The binder, an antibody Fv, covered a surface made of a strand, the loop leading into it and a neighboring helix. This surface belonged to a HicA family toxin of a type II toxin-antitoxin system from Planctomycetia.

Target sequence: MASKTTNRLLRGLLLSLGFKKQAVVDNNYRVFRHAESDCVAILPDNRDDHPARQADIAGLRDYLHQTGHLSEEEFDTYLRDGILPAA

Starting design: VH: DVKLVESGGGLVKLGGSLKLSCAASGFTLRYIEMSWVRQTPEKRLELVATIDGFYSFTYHPDTMKGRFTISRDNAKNTLYLQMSSLKSEDTALYYCARRDNRKGSYLEYWGQGTTLTVSS VL: DVVMTQTPLSLPVSLGDPASISCRSSQSLLDDDGKNTLHWYLQKPGQSPKLLIYKVSKRASGVPDKFSGSGSGTDFTLKISRVEAEDQGVYFCSQYVLFHYTFGGGTKLEIK

The predicted pose of the binder on its target:
Amino acid sequence: MASKTTNRLLRGLLLSLGFKKQAVVDNNYRVFRHAESDCVAILPDNRDDHPARQADIAGLRDYLHQTGHLSEEEFDTYLRDGILPAA
Amino acid sequence: DVKLVESGGGLVKLGGSLKLSCAASGFTLRYIEMSWVRQTPEKRLELVATIDGFYSFTYHPDTMKGRFTISRDNAKNTLYLQMSSLKSEDTALYYCARRDNRKGSYLEYWGQGTTLTVSS
Amino acid sequence: DVVMTQTPLSLPVSLGDPASISCRSSQSLLDDDGKNTLHWYLQKPGQSPKLLIYKVSKRASGVPDKFSGSGSGTDFTLKISRVEAEDQGVYFCSQYVLFHYTFGGGTKLEIK
């Protein structure tokens, strides 16, 4: 099996992009606020070491692209290699 | 180009219901925070509701709770506002709006609005 | 909710004169990062609101430097150094916290 994208990896991406964890708005979700813009990303409160759902991966990929925080290519590189482009 | 077009406004009786639509183009509505903001005849701006980008959680002022429901249809790239138990104070121009996501927490894109008039 | 109070509500100004608009919030807008989430919009007659100033003092793209914003915490000011006819409209301050926007009552600026 190829490597699996975990929930920890998705959360780590948001933190690396300048999002900060907020108090949980709902006990099933984690809320992240982007410090510069105050925009908010929400991920399910699933276990860190579990595989991320494909819908969450696709959703975050689209969100980051549409909001201009990360290109689709950069997202895919991060999931594969753990590498972000210089800011 | 980002474009937002509201529709569905009109004249409605006191206590009635109406559903507003906002067609989005130039971006994928799914995963994007969107809001309905109304402008009263006195020109005051009031948030009606916000829907988050991921799981369709809705947020609204206490005065709007229970009467208004924001929703979206991702297949149609369309935002909705379902309104019920309408009161005369709900008479307003209703805007669909999208926030900026890079520089600040302000509403960057606004439609031209659709007018709701609630008659007594 | 954070209440935003704007003064004055009506601001008649002679052409070429300066103008000043005050906005006060019921709670401090200073976040944990030392930033204030206070923005200003201008709505010209017949148009939708358009961003003028963001994060207290930063001018939106295309906004001339005659517009300046200042303040911190709960008290904020928008200044226009020389009012022209194209500056007429309704000015709004606003704030944002976790999906919730609140707006000041608006200030109608008119050339008298």

All structures were computer models, and every effect on binding was predicted from them rather than measured. Binder residues are marked HC (heavy chain) or LC (light chain), and unmarked residues are the target's. Numbering is sequential along each chain. Each mutant was made from the reference, the best design at that point.

## Mutant 1: LC position 96

The mutation was Y to Q at position 96 in CDR-L3, where the tyrosine lay against D38. The mutant was predicted to underperform the starting design by a wide margin. It could not be placed reliably on the target, which suggested that the broad ring gave support that a flexible amide could not.

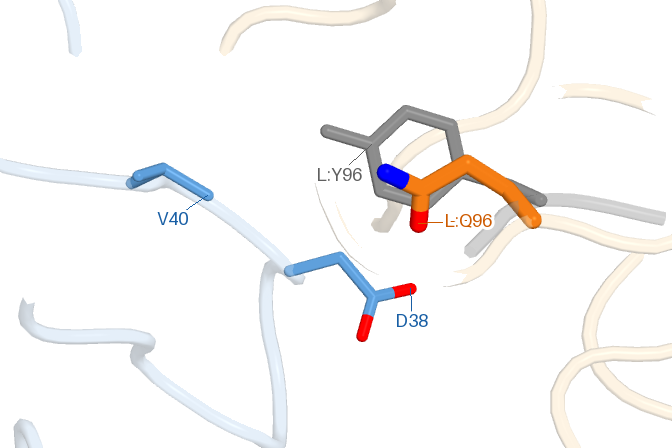
Y to Q at LC position 96, with the old side chain in gray, the new one in orange, and target residues D38 and V40 in blue. The close-ups each come from a single predicted structure, whose polar contacts are dashed; the text counts only contacts that most of the models share.

## Mutant 2: HC position 31

Y to G at position 31 removed a CDR-H1 ring that touched G59, D62 and Y63 on the helix. Predicted affinity came out higher, and the mutant became the reference. The glycine only grazed Y63 and T67, but the backbones of HC T28 and HC R30 gained hydrogen bonds to Q66, while HC N101 lost its own to S37 and H69. Removing the ring may have let CDR-H1 settle against the helix.

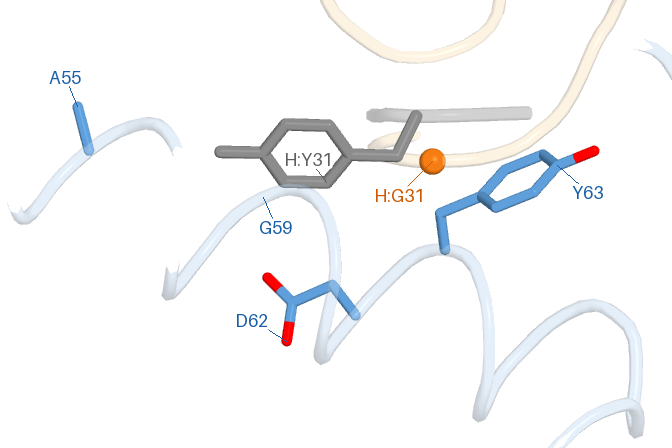
Y to G at HC position 31, with G59, D62 and Y63.

## Mutant 3: HC position 105

S to A at position 105 in CDR-H3 removed a hydroxyl that hydrogen-bonded to D38. There was reason to expect stronger binding, and the mutation was carried forward. Alanine still rested against D38 without the bond. Perhaps that bond had not repaid the cost of stripping water from the hydroxyl.

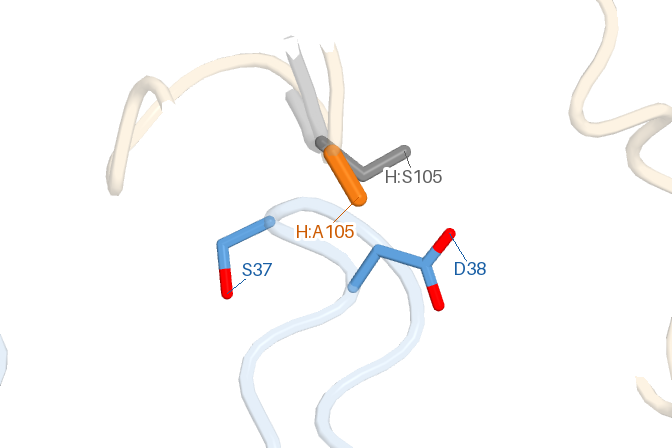
S to A at HC position 105, with S37 and D38.

## Mutant 4: LC position 98

L to D at position 98 replaced a CDR-L3 leucine in contact with Q22 and V40. For predicted binding, this was very harmful. No dependable complex emerged, plausibly because a charged carboxylate was a poor partner for the nonpolar V40.

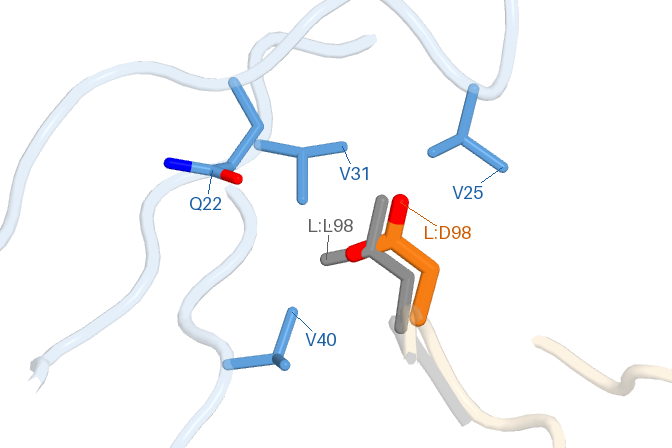
L to D at LC position 98, laid onto the reference pose, with Q22 and V40.

## Mutant 5: LC position 33

D to S at position 33 replaced a CDR-L1 aspartate that formed a salt bridge with K20. The computed strength of binding persisted at about the same level, and the reference stayed. Serine lost the bridge and merely brushed A35. The charge pair probably added little, as is common where water competes for both partners.

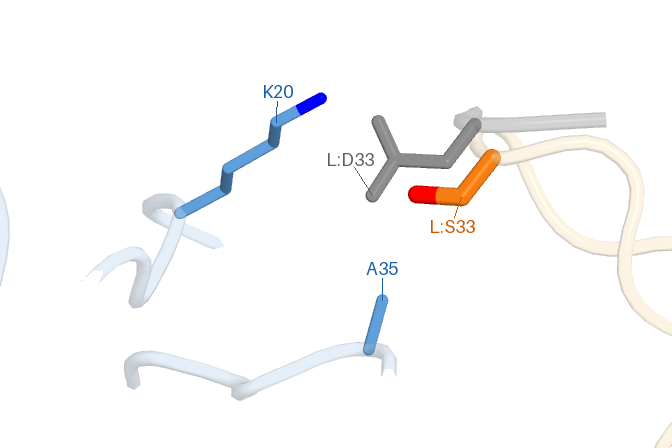
D to S at LC position 33, with K20 and A35.

## Mutant 6: HC position 105

A to Y at position 105 put a ring where alanine had touched D38. The mutant was predicted to lose much of its affinity. Its placement was uncertain, most likely because tyrosine needed more room than the target's loop allowed.

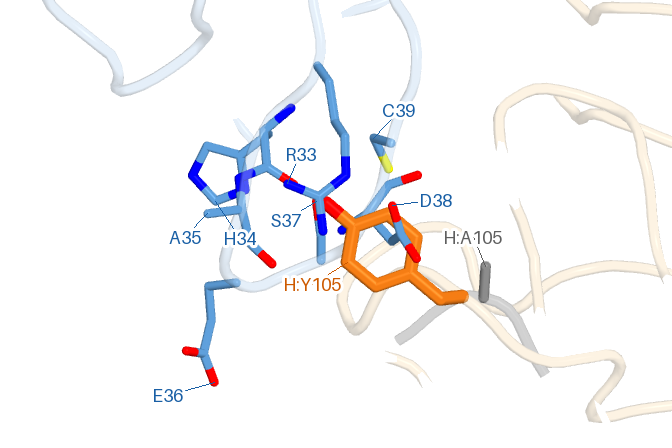
A to Y at HC position 105, laid onto the reference pose, with R33 through C39.

## Mutant 7: HC position 99

R to Y at position 99 replaced a CDR-H3 arginine that hydrogen-bonded to the backbone of S37 and D38 and leaned on C39. In the predictions, the mutant fell far short of the reference. No trustworthy binding geometry was found. A rigid phenol presumably could not reproduce arginine's spread of hydrogen-bond donors.

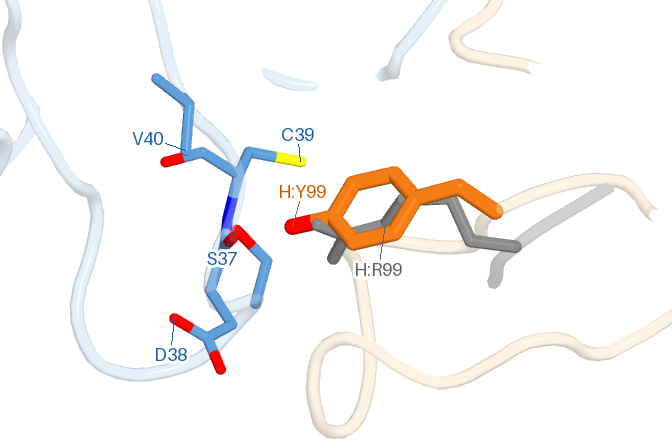
R to Y at HC position 99, laid onto the reference pose, with S37, D38 and C39.

## Mutant 8: HC position 32

I to S at position 32 shortened a CDR-H1 side chain that sat against Q66. This appeared to leave modelled affinity far lower. Serine hardly reached Q66, and both HC R99 and HC N101 lost contact with C39. The isoleucine's bulk may therefore have helped to position CDR-H3 as well.

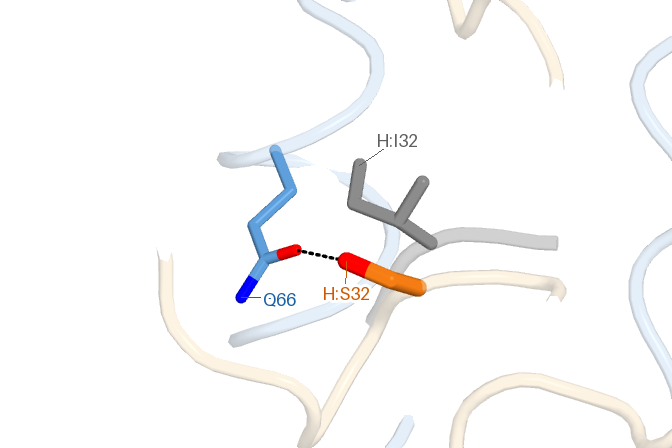
I to S at HC position 32, with Q66.

## Mutant 9: HC position 99

R to G at position 99 removed the side chain that engaged S37, D38 and C39. Binding was expected to be much weaker. The modelling settled on no reliable complex. Since glycine adds no bulk, the likely cause was the missing arginine contacts, possibly together with a looser loop.

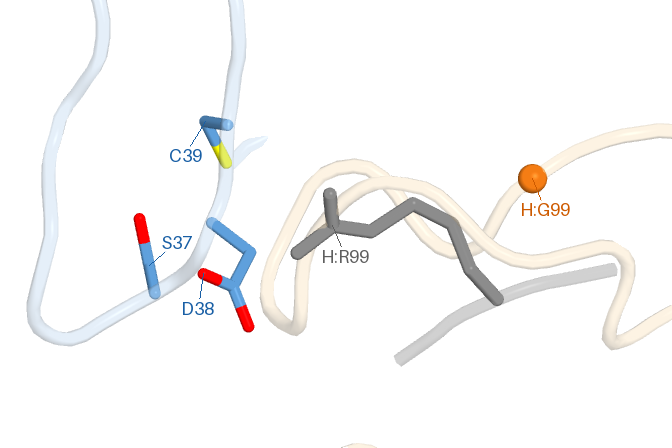
R to G at HC position 99, with S37, D38 and C39.

## Mutant 10: LC position 99

F to L at position 99 replaced a CDR-L3 ring that covered V40 and I42. The computed effect on binding was harmful. Leucine kept only a glancing contact with I42, and new contacts from HC F54 to I42, L43 and L60 did not compensate. Leucine was apparently too small to span this hydrophobic patch.

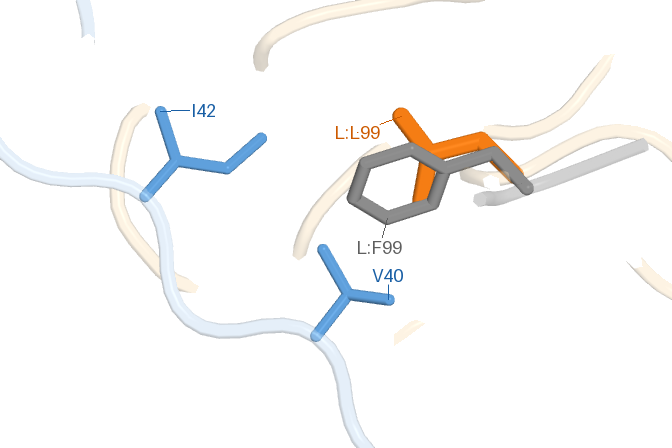
F to L at LC position 99, with V40 and I42.

## Mutant 11: LC position 98

L to P at position 98 replaced the leucine touching Q22 and V40. The predicted strength of binding shrank sharply. Proline reached V40 but not Q22, LC Y96 lost contact with D38, and LC D31 came near the like charge of D38. Proline's short reach and constrained backbone may have shifted the light chain's fit.

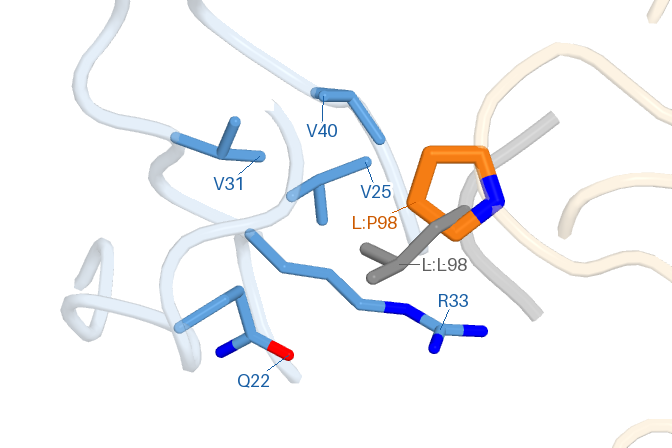
L to P at LC position 98, with Q22 and V40.

## Mutant 12: HC position 105

A to N at position 105 added an amide to the side chain beside D38. The mutant lost a great deal of predicted affinity. Asparagine still touched D38, but LC D31 no longer rested on R33, nor LC Y96 on V40. As with tyrosine, the site seemed too tight for a larger residue.

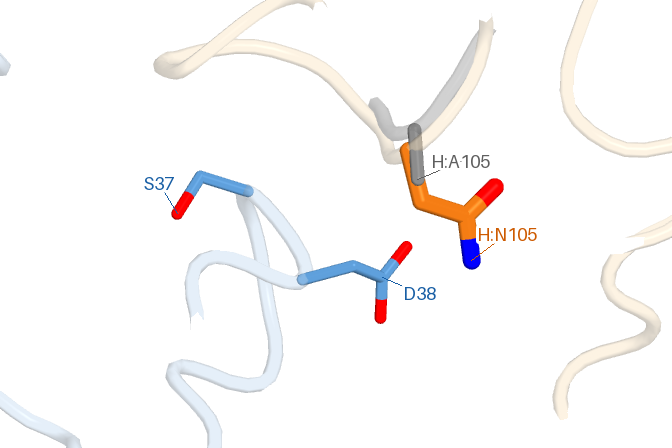
A to N at HC position 105, with S37 and D38.

## Mutant 13: HC position 99

R to K at position 99 put another cation in place of the arginine holding S37, D38 and C39. The mutant was computed to underperform the reference severely. Lysine bonded to the backbone of D38 but lost S37 and C39. Together with tyrosine and glycine, this implied that the site needed the branched guanidinium group and that charge alone was insufficient.

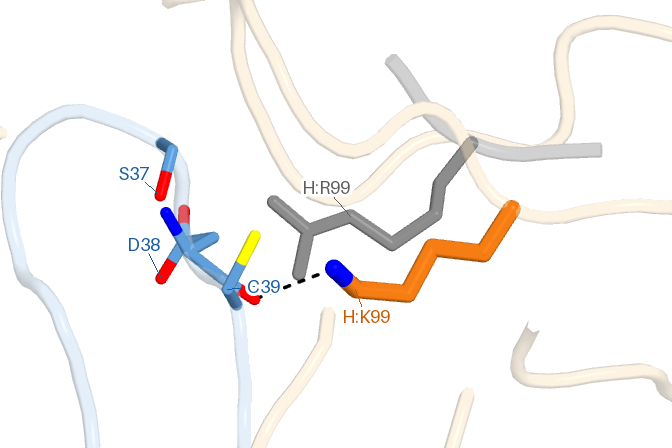
R to K at HC position 99, with S37, D38 and C39.

## Mutant 14: HC position 55

Y to Q at position 55 replaced a CDR-H2 tyrosine that touched Y29, I42 and P44 and hydrogen-bonded to D56. Predicted affinity stayed about where it was, so the reference was retained. Glutamine kept the I42 contact and the bond to D56, suggesting that the ring's other contacts were dispensable.

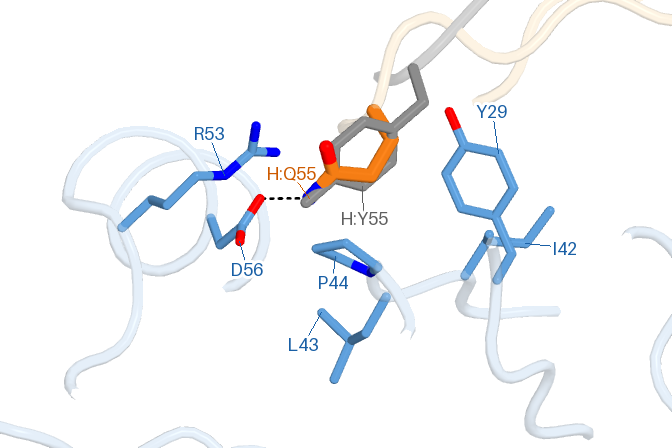
Y to Q at HC position 55, with Y29, I42, P44 and D56.

## Mutant 15: HC position 55

Y to R at position 55 replaced the same tyrosine next to Y29, I42, P44 and D56. Binding was expected to be neither appreciably stronger nor weaker, and the mutation was not kept. Arginine gave up the ring's contacts for a salt bridge with D56, while HC F54 gained contacts with A41, I42 and L60. A polar link to D56, shared by all three residues, may have been enough here.

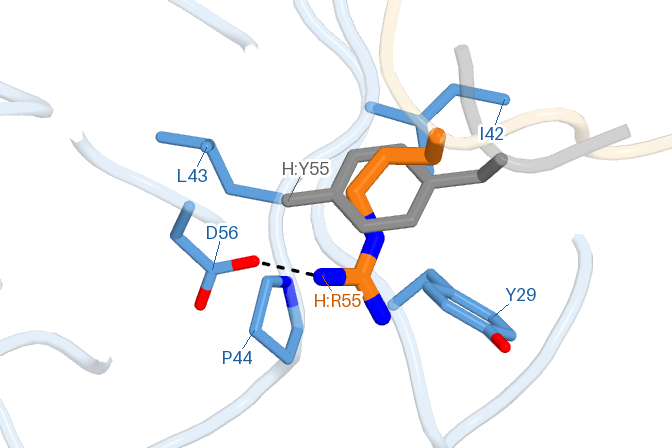
Y to R at HC position 55, with Y29, I42, P44 and D56.

## Mutant 16: LC position 31

D to W at position 31 replaced a CDR-L1 aspartate that lay against R33 and formed a salt bridge with it. For modelled binding, the mutation was harmful. Tryptophan still touched R33 but could not pair with its charge. The bridge from LC D33 to K20 and the contact from LC Y96 to D38 also disappeared, so both lost charge and added bulk may have mattered.

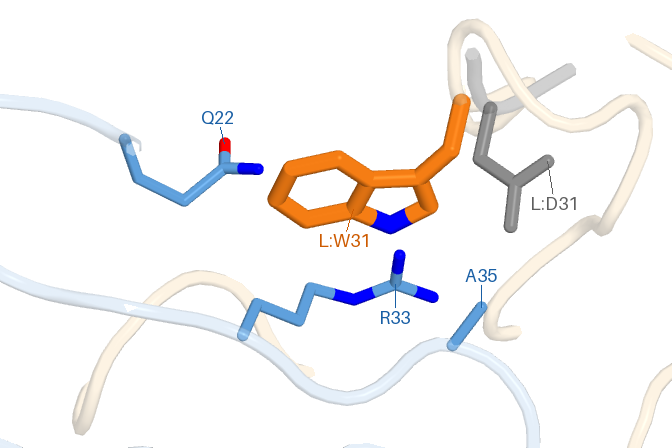
D to W at LC position 31, with Q22, R33 and A35.

## Mutant 17: HC position 54

F to Q at position 54 replaced a CDR-H2 ring that touched only G59 in the reference. The mutant gained greatly in predicted affinity and became the reference. Glutamine fitted against A41, I42 and Y63 and hydrogen-bonded to the backbone of I42, although HC Y55 lost contact with Y29 and P44. The amide probably satisfied an exposed backbone group on the strand, which phenylalanine could not do.

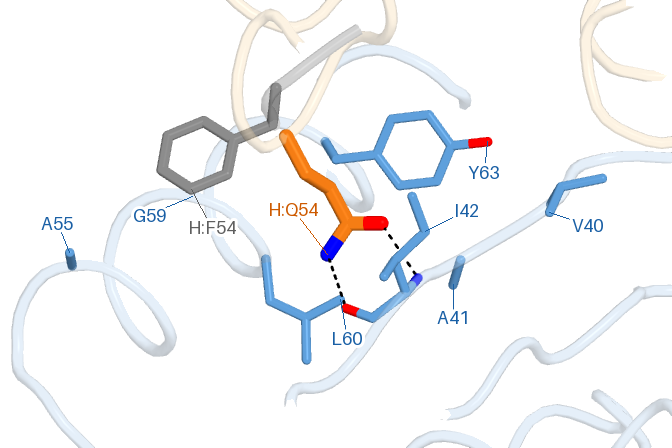
F to Q at HC position 54, with A41, I42, G59 and Y63.

## The resulting design

Mutant 17 was the best overall and was predicted to bind far better than the starting design. It carried three HC mutations: Y to G at position 31, S to A at position 105 and F to Q at position 54.

Final sequence: VH: DVKLVESGGGLVKLGGSLKLSCAASGFTLRGIEMSWVRQTPEKRLELVATIDGQYSFTYHPDTMKGRFTISRDNAKNTLYLQMSSLKSEDTALYYCARRDNRKGAYLEYWGQGTTLTVSS VL: DVVMTQTPLSLPVSLGDPASISCRSSQSLLDDDGKNTLHWYLQKPGQSPKLLIYKVSKRASGVPDKFSGSGSGTDFTLKISRVEAEDQGVYFCSQYVLFHYTFGGGTKLEIK

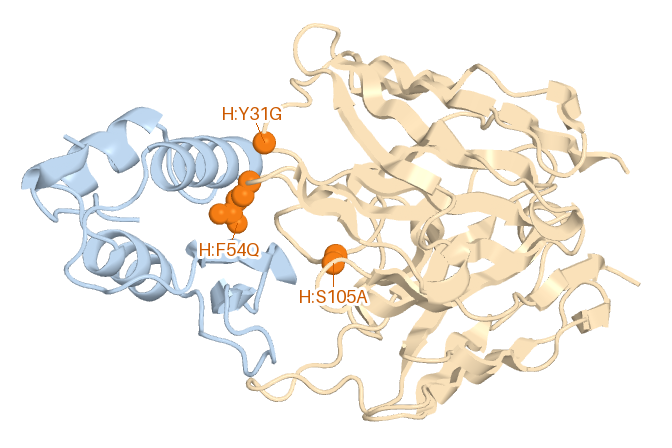
The final complex, with the target in pale blue, the binder in pale orange and the side chains that differ from the start as orange spheres.

The predictions favored side chains that hydrogen-bonded to the target's backbone: HC R99 at S37 and D38, and HC Q54 at I42. Around these, they favored hydrophobic or aromatic cover, with LC Y96 on D38, LC L98 on V40, LC F99 on V40 and I42, and HC I32 on Q66. Small residues did best at HC G31, facing the helix, and HC A105, beside D38. The acidic LC D31 was preferred to tryptophan opposite R33, whereas LC position 33 tolerated serine, and HC position 55 accepted tyrosine, glutamine or arginine as a partner for D56.

The predictions argued against replacing HC R99, even with lysine, and against enlarging HC A105. They also disfavored aspartate or proline at LC position 98, and smaller or more polar substitutes for HC I32, LC Y96 and LC F99.